Side-chain replacements in a minibinder for a Vibrio GFA family protein

The target is a GFA family protein from Vibrio.

Target sequence: MCGEVSFELSGELPPIYQCHCSLCRKVSGSSSNSALIVKASNFKWRTGEHQIRSFSTSSGFKSEFCCQCGSPVPNISSNGDSYWVPAGLLSEPVDTKVAAHVYVGSHANWDVGFINDGIPQFETMPSEKDWLELRR

Starting binder sequence: GNKEREIKRILKDYKDDLEGGDMMIPAEYLFFIVEYEENGDEKEAEKTRKEMKKEMKKAIKKATKHYLKKLKKVL

All structures here are computed, and each change in binding reflects how a predictive model rates that variant's interface, with nothing measured.

1. The binder replacements P26M and F32S in the first helix, with A63N in the second, leave computed binding about the same. M26 rests against target M125, which the proline only grazed. S32 exchanges the phenylalanine's packing on target D81 and S82 for hydrogen bonds to N79 and D81, and N63 adds a hydrogen bond to target S58. Gains and losses may cancel, or each may matter little. The starting design remains the running best.

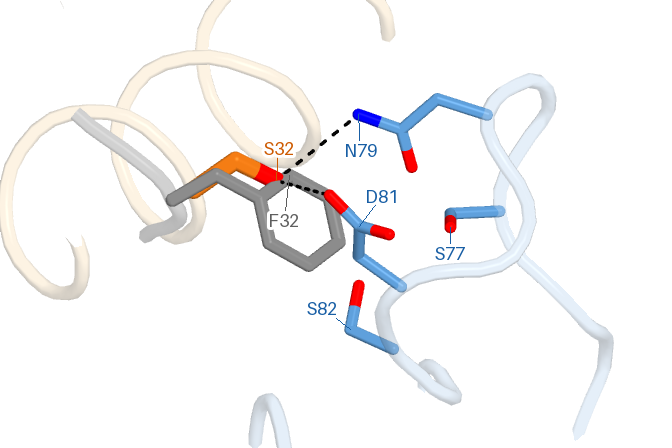
F32S near target S77, N79, D81 and S82, with the old side chain gray, the new one orange and target residues blue. In every panel, a dashed line is a polar contact in that particular model; the text goes by what most predictions agree on, which may be fewer bonds.

2. D16T, in the binder's first helix, gives a poorer predicted binder. The aspartate hydrogen-bonds to target S22 and forms a salt bridge with target K26. Threonine still lies against S22, L23 and K26 but makes neither polar interaction. Filling the space appears to be insufficient, and the negative charge facing the lysine probably matters. D16 is kept.

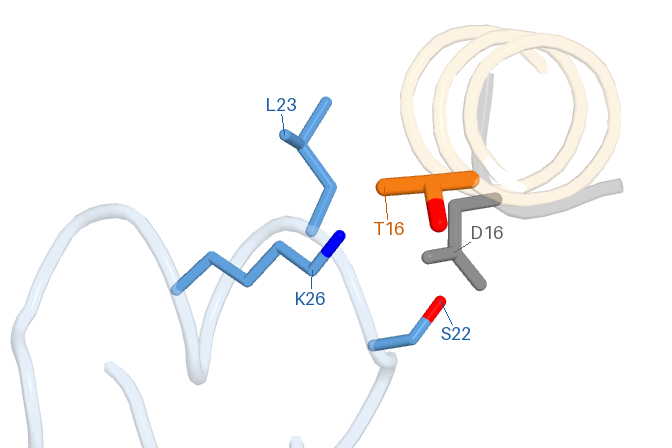
D16T with target S22, L23 and K26.

3. M23K, also in the first helix, is disfavored by the calculation. The binder's methionine sits among target C19, C21, F61, Y103 and M125, a largely nonpolar group of sulfur-containing and aromatic side chains. Lysine keeps part of this packing but loses C21 and F61. Although similar in length, it ends in a charge that is likely costly in such surroundings. M23 stays.

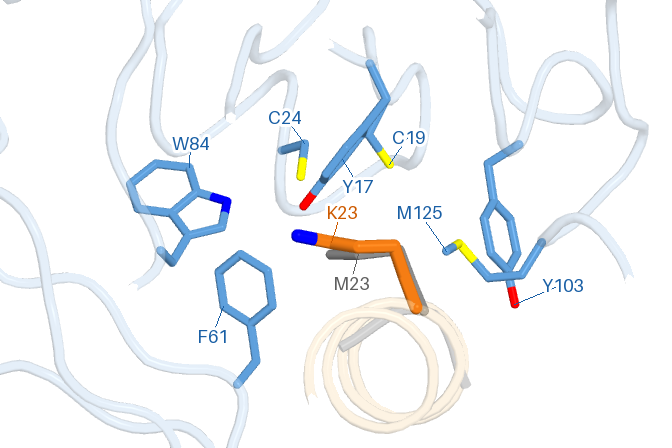
M23K among target residues including C19, F61, W84, Y103 and M125.

4. With D13T in the first helix, the modelled interface is essentially unchanged. The binder's aspartate only brushes target K26, and threonine has no consistent contact with the target. Compare trial 2: the same exchange is tolerated here, presumably because this aspartate has no salt bridge to lose. The replacement is not adopted.

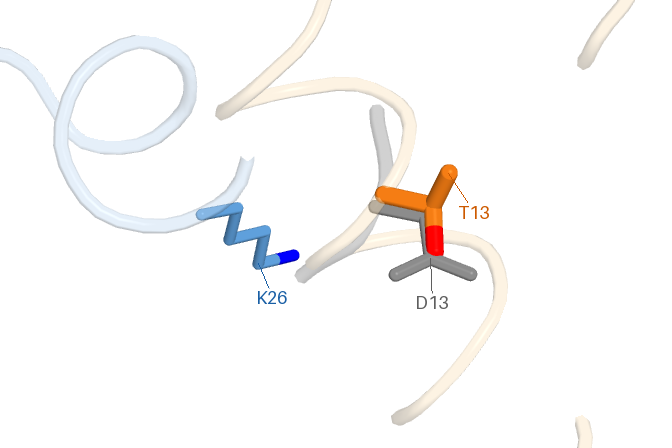
D13T beside target K26.

5. K12E, E28L and I33H, all in the first helix, are strongly disfavored by the calculation. The model can no longer place the binder with confidence, so there are no new contacts to interpret. In the running best, binder K12 lies near the like charge of target K26, E28 hydrogen-bonds to the side chain and backbone of target S78, and I33 packs against target E128. Leucine cannot reproduce those hydrogen bonds, but the loss cannot be assigned to any one replacement. All are discarded.

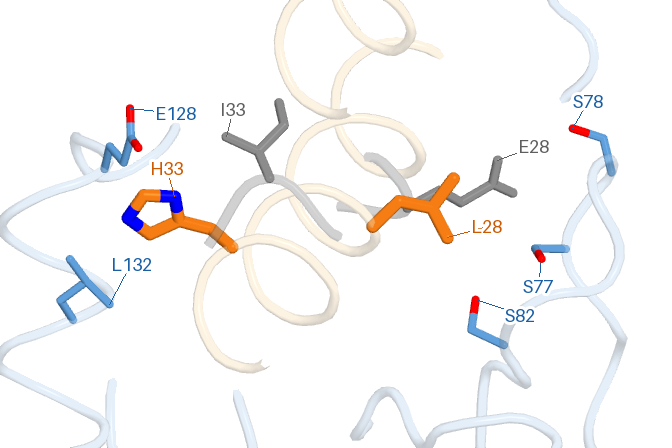
E28L and I33H with target S77, S78, S82, E128 and L132.

6. Computed binding goes down sharply with D17L, G20I and E28S in the first helix, and no reliable complex emerges. Binder D17 ordinarily grips a target turn, hydrogen-bonding to T57, S59 and the backbone of S58 and S59. A leucine side chain offers no such bonds. Isoleucine also adds bulk where G20 skims target L23, S59 and F61, while serine shortens the side chain that reaches target S78. Any of these could contribute, and none is retained.

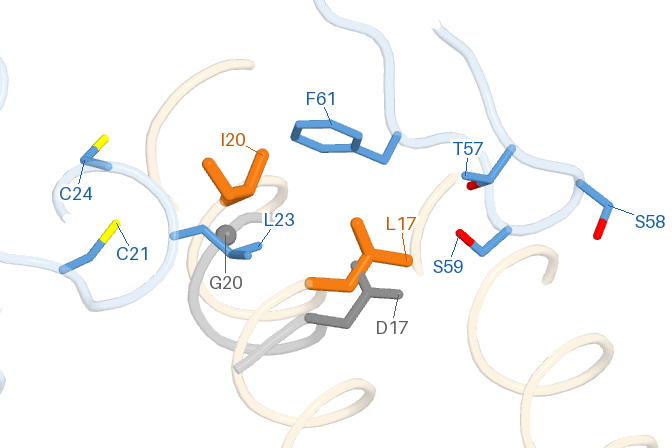
D17L and G20I near target C21, L23, T57, S58, S59 and F61.

7. E19L, alone in the first helix, makes a much poorer predicted binder. The binder's glutamate packs against target C21 and Y103 and hydrogen-bonds to S106 and to both the side chain and backbone of S22. With leucine, the binding position becomes uncertain. This site probably needs the carboxylate as a polar anchor, something nonpolar packing cannot supply. E19 stays.

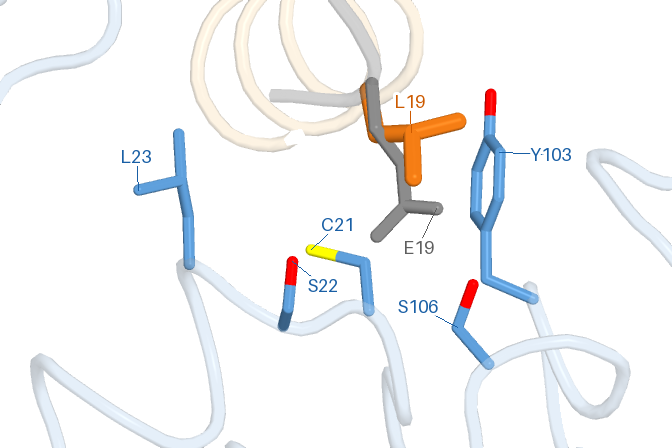
E19L with target C21, S22, L23, Y103 and S106.

8. Under G20F, in the first helix, the modelled interface deteriorates severely. The binder's glycine makes only glancing contact with target L23, S59 and F61, and the phenylalanine variant has no dependable bound structure. Sparse contact need not mean spare room: glycine may be what lets the binder approach so closely. It is kept.

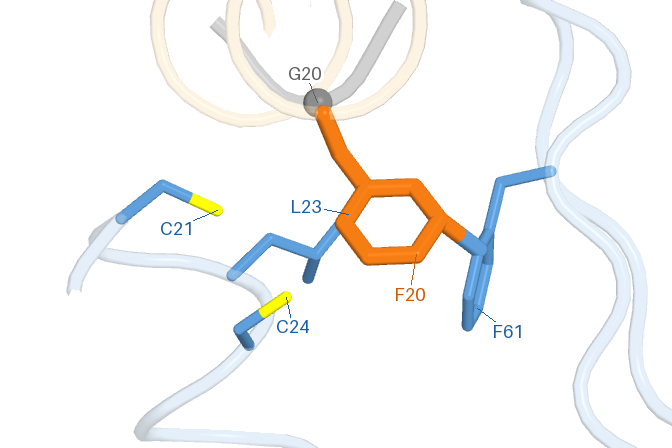
G20F near target C21, L23, C24 and F61.

9. F32P, further along the first helix, lowers computed binding. The binder's phenylalanine lies against target D81 and S82, whereas proline reaches only D81. Loss of the ring may not be the whole explanation, since the variant with serine here held level in trial 1. Proline cannot make serine's hydrogen bonds and also constrains the backbone, either of which might account for the difference. F32 remains.

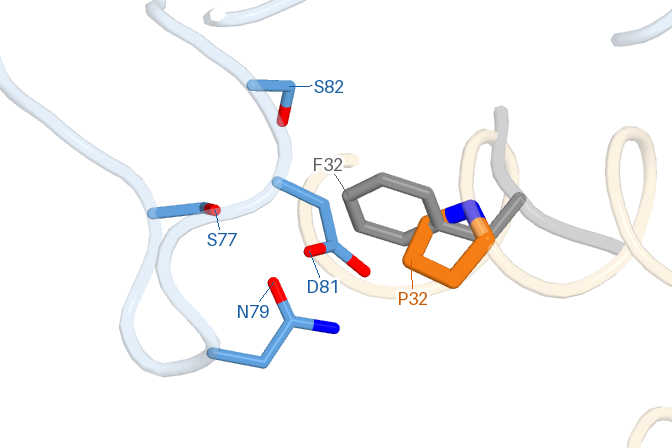
F32P with target S77, N79, D81 and S82.

10. G20L is heavily disfavored by the calculation. Leucine is smaller and more flexible than phenylalanine, yet it too yields no trustworthy placement of the binder. The difficulty therefore seems to extend beyond aromatic rings, as expected if there is little space beside target L23, S59 and F61. The running best is unchanged.

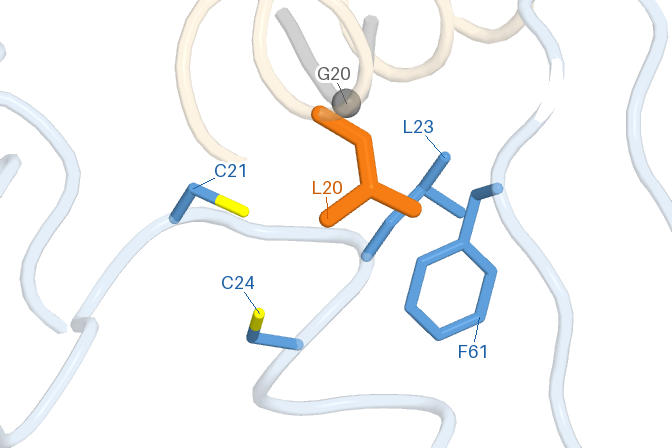
G20L near target C21, L23, C24 and F61.

11. A59L, in the binder's second helix, sends computed binding far down. The alanine's methyl group rests against target S59, on the turn held by binder D17. With leucine, the model finds no convincing arrangement of the two proteins. A reasonable inference is that the larger side chain disturbs a close fit against this turn. A59 is retained.

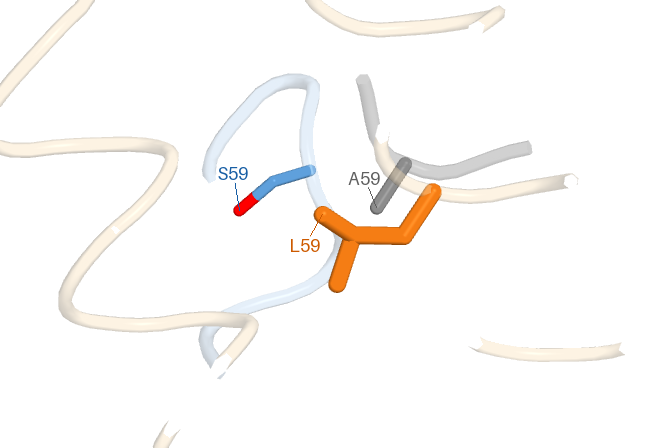
A59L beside target S59.

12. G20R produces a far poorer predicted binder, again without a credible bound structure. Arginine is long and charged, unlike the nonpolar residues already tried at this binder position. What they share is bulk, which points to crowding near target L23, S59 and F61 as the common cause. Glycine stays.

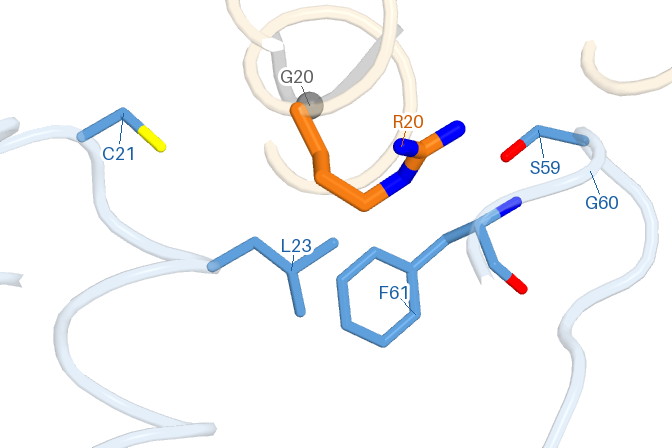
G20R near target C21, L23, S59, G60 and F61.

13. With F31P in the first helix, the modelled interface improves. The binder's phenylalanine packs against target I37 and K39, while the proline meets target W131 instead. Nearby, binder M23 and A27 gain packing on target W84, and binder E28 gains a hydrogen bond to it. Binder R49 loses its packing on target E128. Proline often disrupts helices, but here the smaller ring or altered backbone may let neighboring residues settle against W84. This variant becomes the running best.

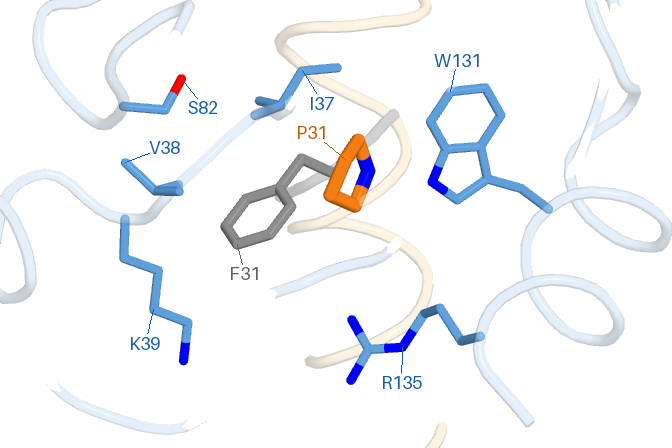
F31P with target I37, V38, K39, S82, W131 and R135.

14. A27M, L30Q and E37L, added in the first helix, are favored by the calculation. Binder A27 touches only target W84, but methionine extends into a hydrophobic pocket formed by target Y17, I37, W84, V102, M125 and W131. Q30 packs against target E128 and W131, as the leucine did. L37 removes a negative charge close to E128 and packs against it instead. Binder I33 and E38 lose packing on target E128 and L132, respectively. Filling the pocket and relieving repulsion are both plausible gains, though the trial does not separate them. All three replacements join F31P in the running best.

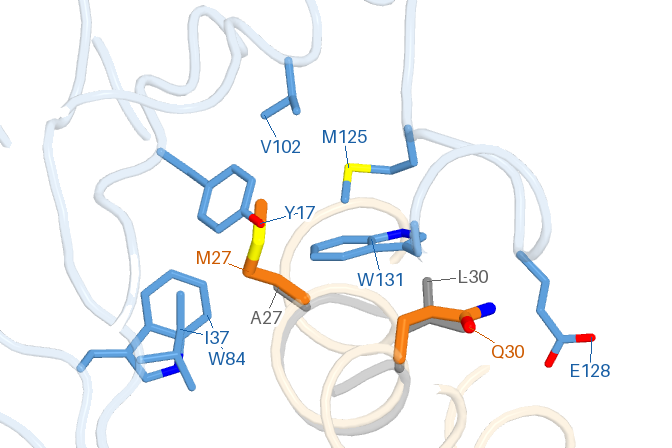
A27M and L30Q with target Y17, I37, W84, V102, M125, E128 and W131.

15. E51N, in the second helix, makes no appreciable difference to computed binding. Neither the glutamate nor the asparagine holds a lasting contact with the target, which fits the neutral result. Binder L37 picks up packing on target L132, without evident benefit. The replacement is not carried forward.

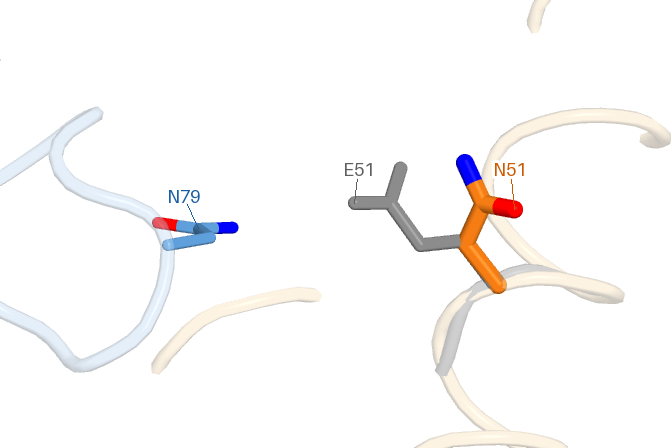
E51N with target N79.

16. Q30L in the first helix, combined with A59L and K62E in the second, makes the modelled interface deteriorate greatly. The contacts explain little. Binder residue 30 still packs against target E128 and W131, residue 59 still meets target S59, and residue 62 remains at the fringe of target S58. A59L is the leading suspect because it was damaging by itself in trial 11, although the other replacements may contribute. The running best stands.

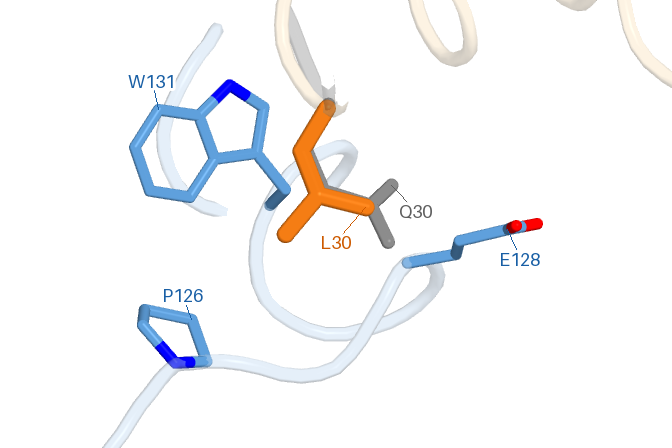
Q30L with target P126, E128 and W131.

17. Computed binding falls steeply with E19M, E28Q and Y29H in the first helix. Binder M19 packs against target C21, Y103 and S106 but lacks the glutamate's hydrogen bonds to S22 and S106. Q28 keeps contact with target S77 while losing the hydrogen bonds to S78 and W84, and H29 scarcely reaches target N79, where the tyrosine packed. Binder M23 and M24 also lose contact with target W84. The result agrees with trial 7 on the value of E19, but does not isolate it. None of these replacements is kept.

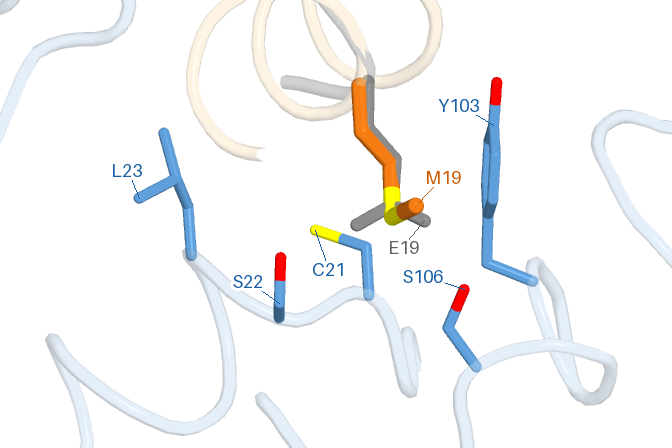
E19M with target C21, S22, L23, Y103 and S106.

18. A63L, in the second helix, yields a much poorer predicted binder. The alanine rests against target S59. Leucine touches both S58 and S59, but binder A59 loses its own contact with S59, suggesting that the helix is nudged away. Size alone is an incomplete explanation, because the variant with asparagine here held level in trial 1. Asparagine could hydrogen-bond to target S58, whereas leucine brings only nonpolar bulk to a polar turn. A63 is kept.

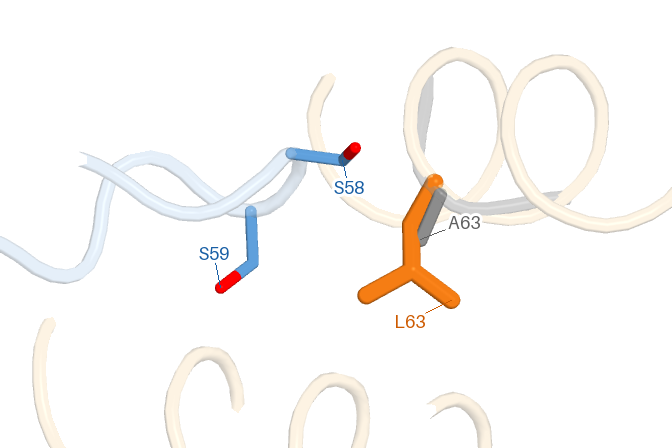
A63L beside target S58 and S59.

The best design overall is that of trial 14, carrying A27M, L30Q, F31P and E37L. It is a far better predicted binder than the starting design, and its interface is modelled with confidence.

Final binder sequence: GNKEREIKRILKDYKDDLEGGDMMIPMEYQPFIVEYLENGDEKEAEKTRKEMKKEMKKAIKKATKHYLKKLKKVL

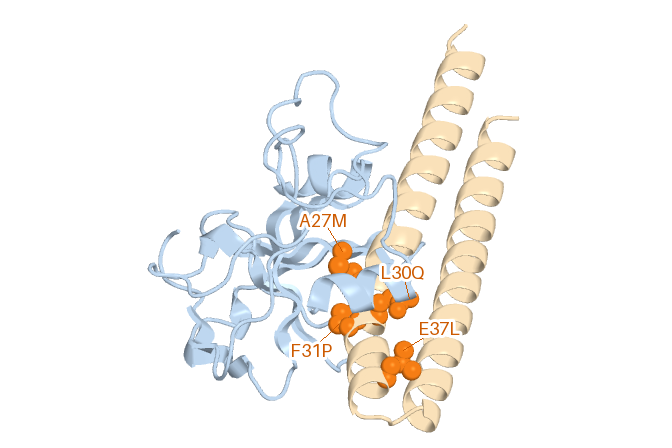
The final complex, with the target pale blue, the binder pale orange and side chains that differ from the start as orange spheres.

For this target, the predictions favor a nonpolar center flanked by polar anchors, mostly supplied by the binder's first helix. At the center, binder M23, M24 and M27 cover target W84 and the surrounding hydrophobic surface, including F61, Y103, M125 and W131. Long, uncharged side chains suit this region, and lysine at binder position 23 is disfavored. Proline is preferred to phenylalanine at position 31, but that preference does not extend to position 32.

Around this center, the calculation favors keeping acidic side chains at binder D16, facing target S22 and K26, and E19, facing target S22 and S106. Binder D17, bonded to target T57 through S59, and E28, bonded to target S78 and W84, also look worth preserving, though they were changed only in combinations. Near target E128, the favored design has neutral Q30 and L37, with a salt bridge from binder R49. Binder E35 and E38 pair with target K39 and R135, although their contributions are untested.

Where the proteins approach closely, the predictions favor glycine at binder position 20 and alanine at 59 and 63. The replacements to avoid are those that add bulk at 20, put leucine against the target's S58 and S59 turn, bring charge into the nonpolar center, or remove the hydrogen bonds of the acidic anchors.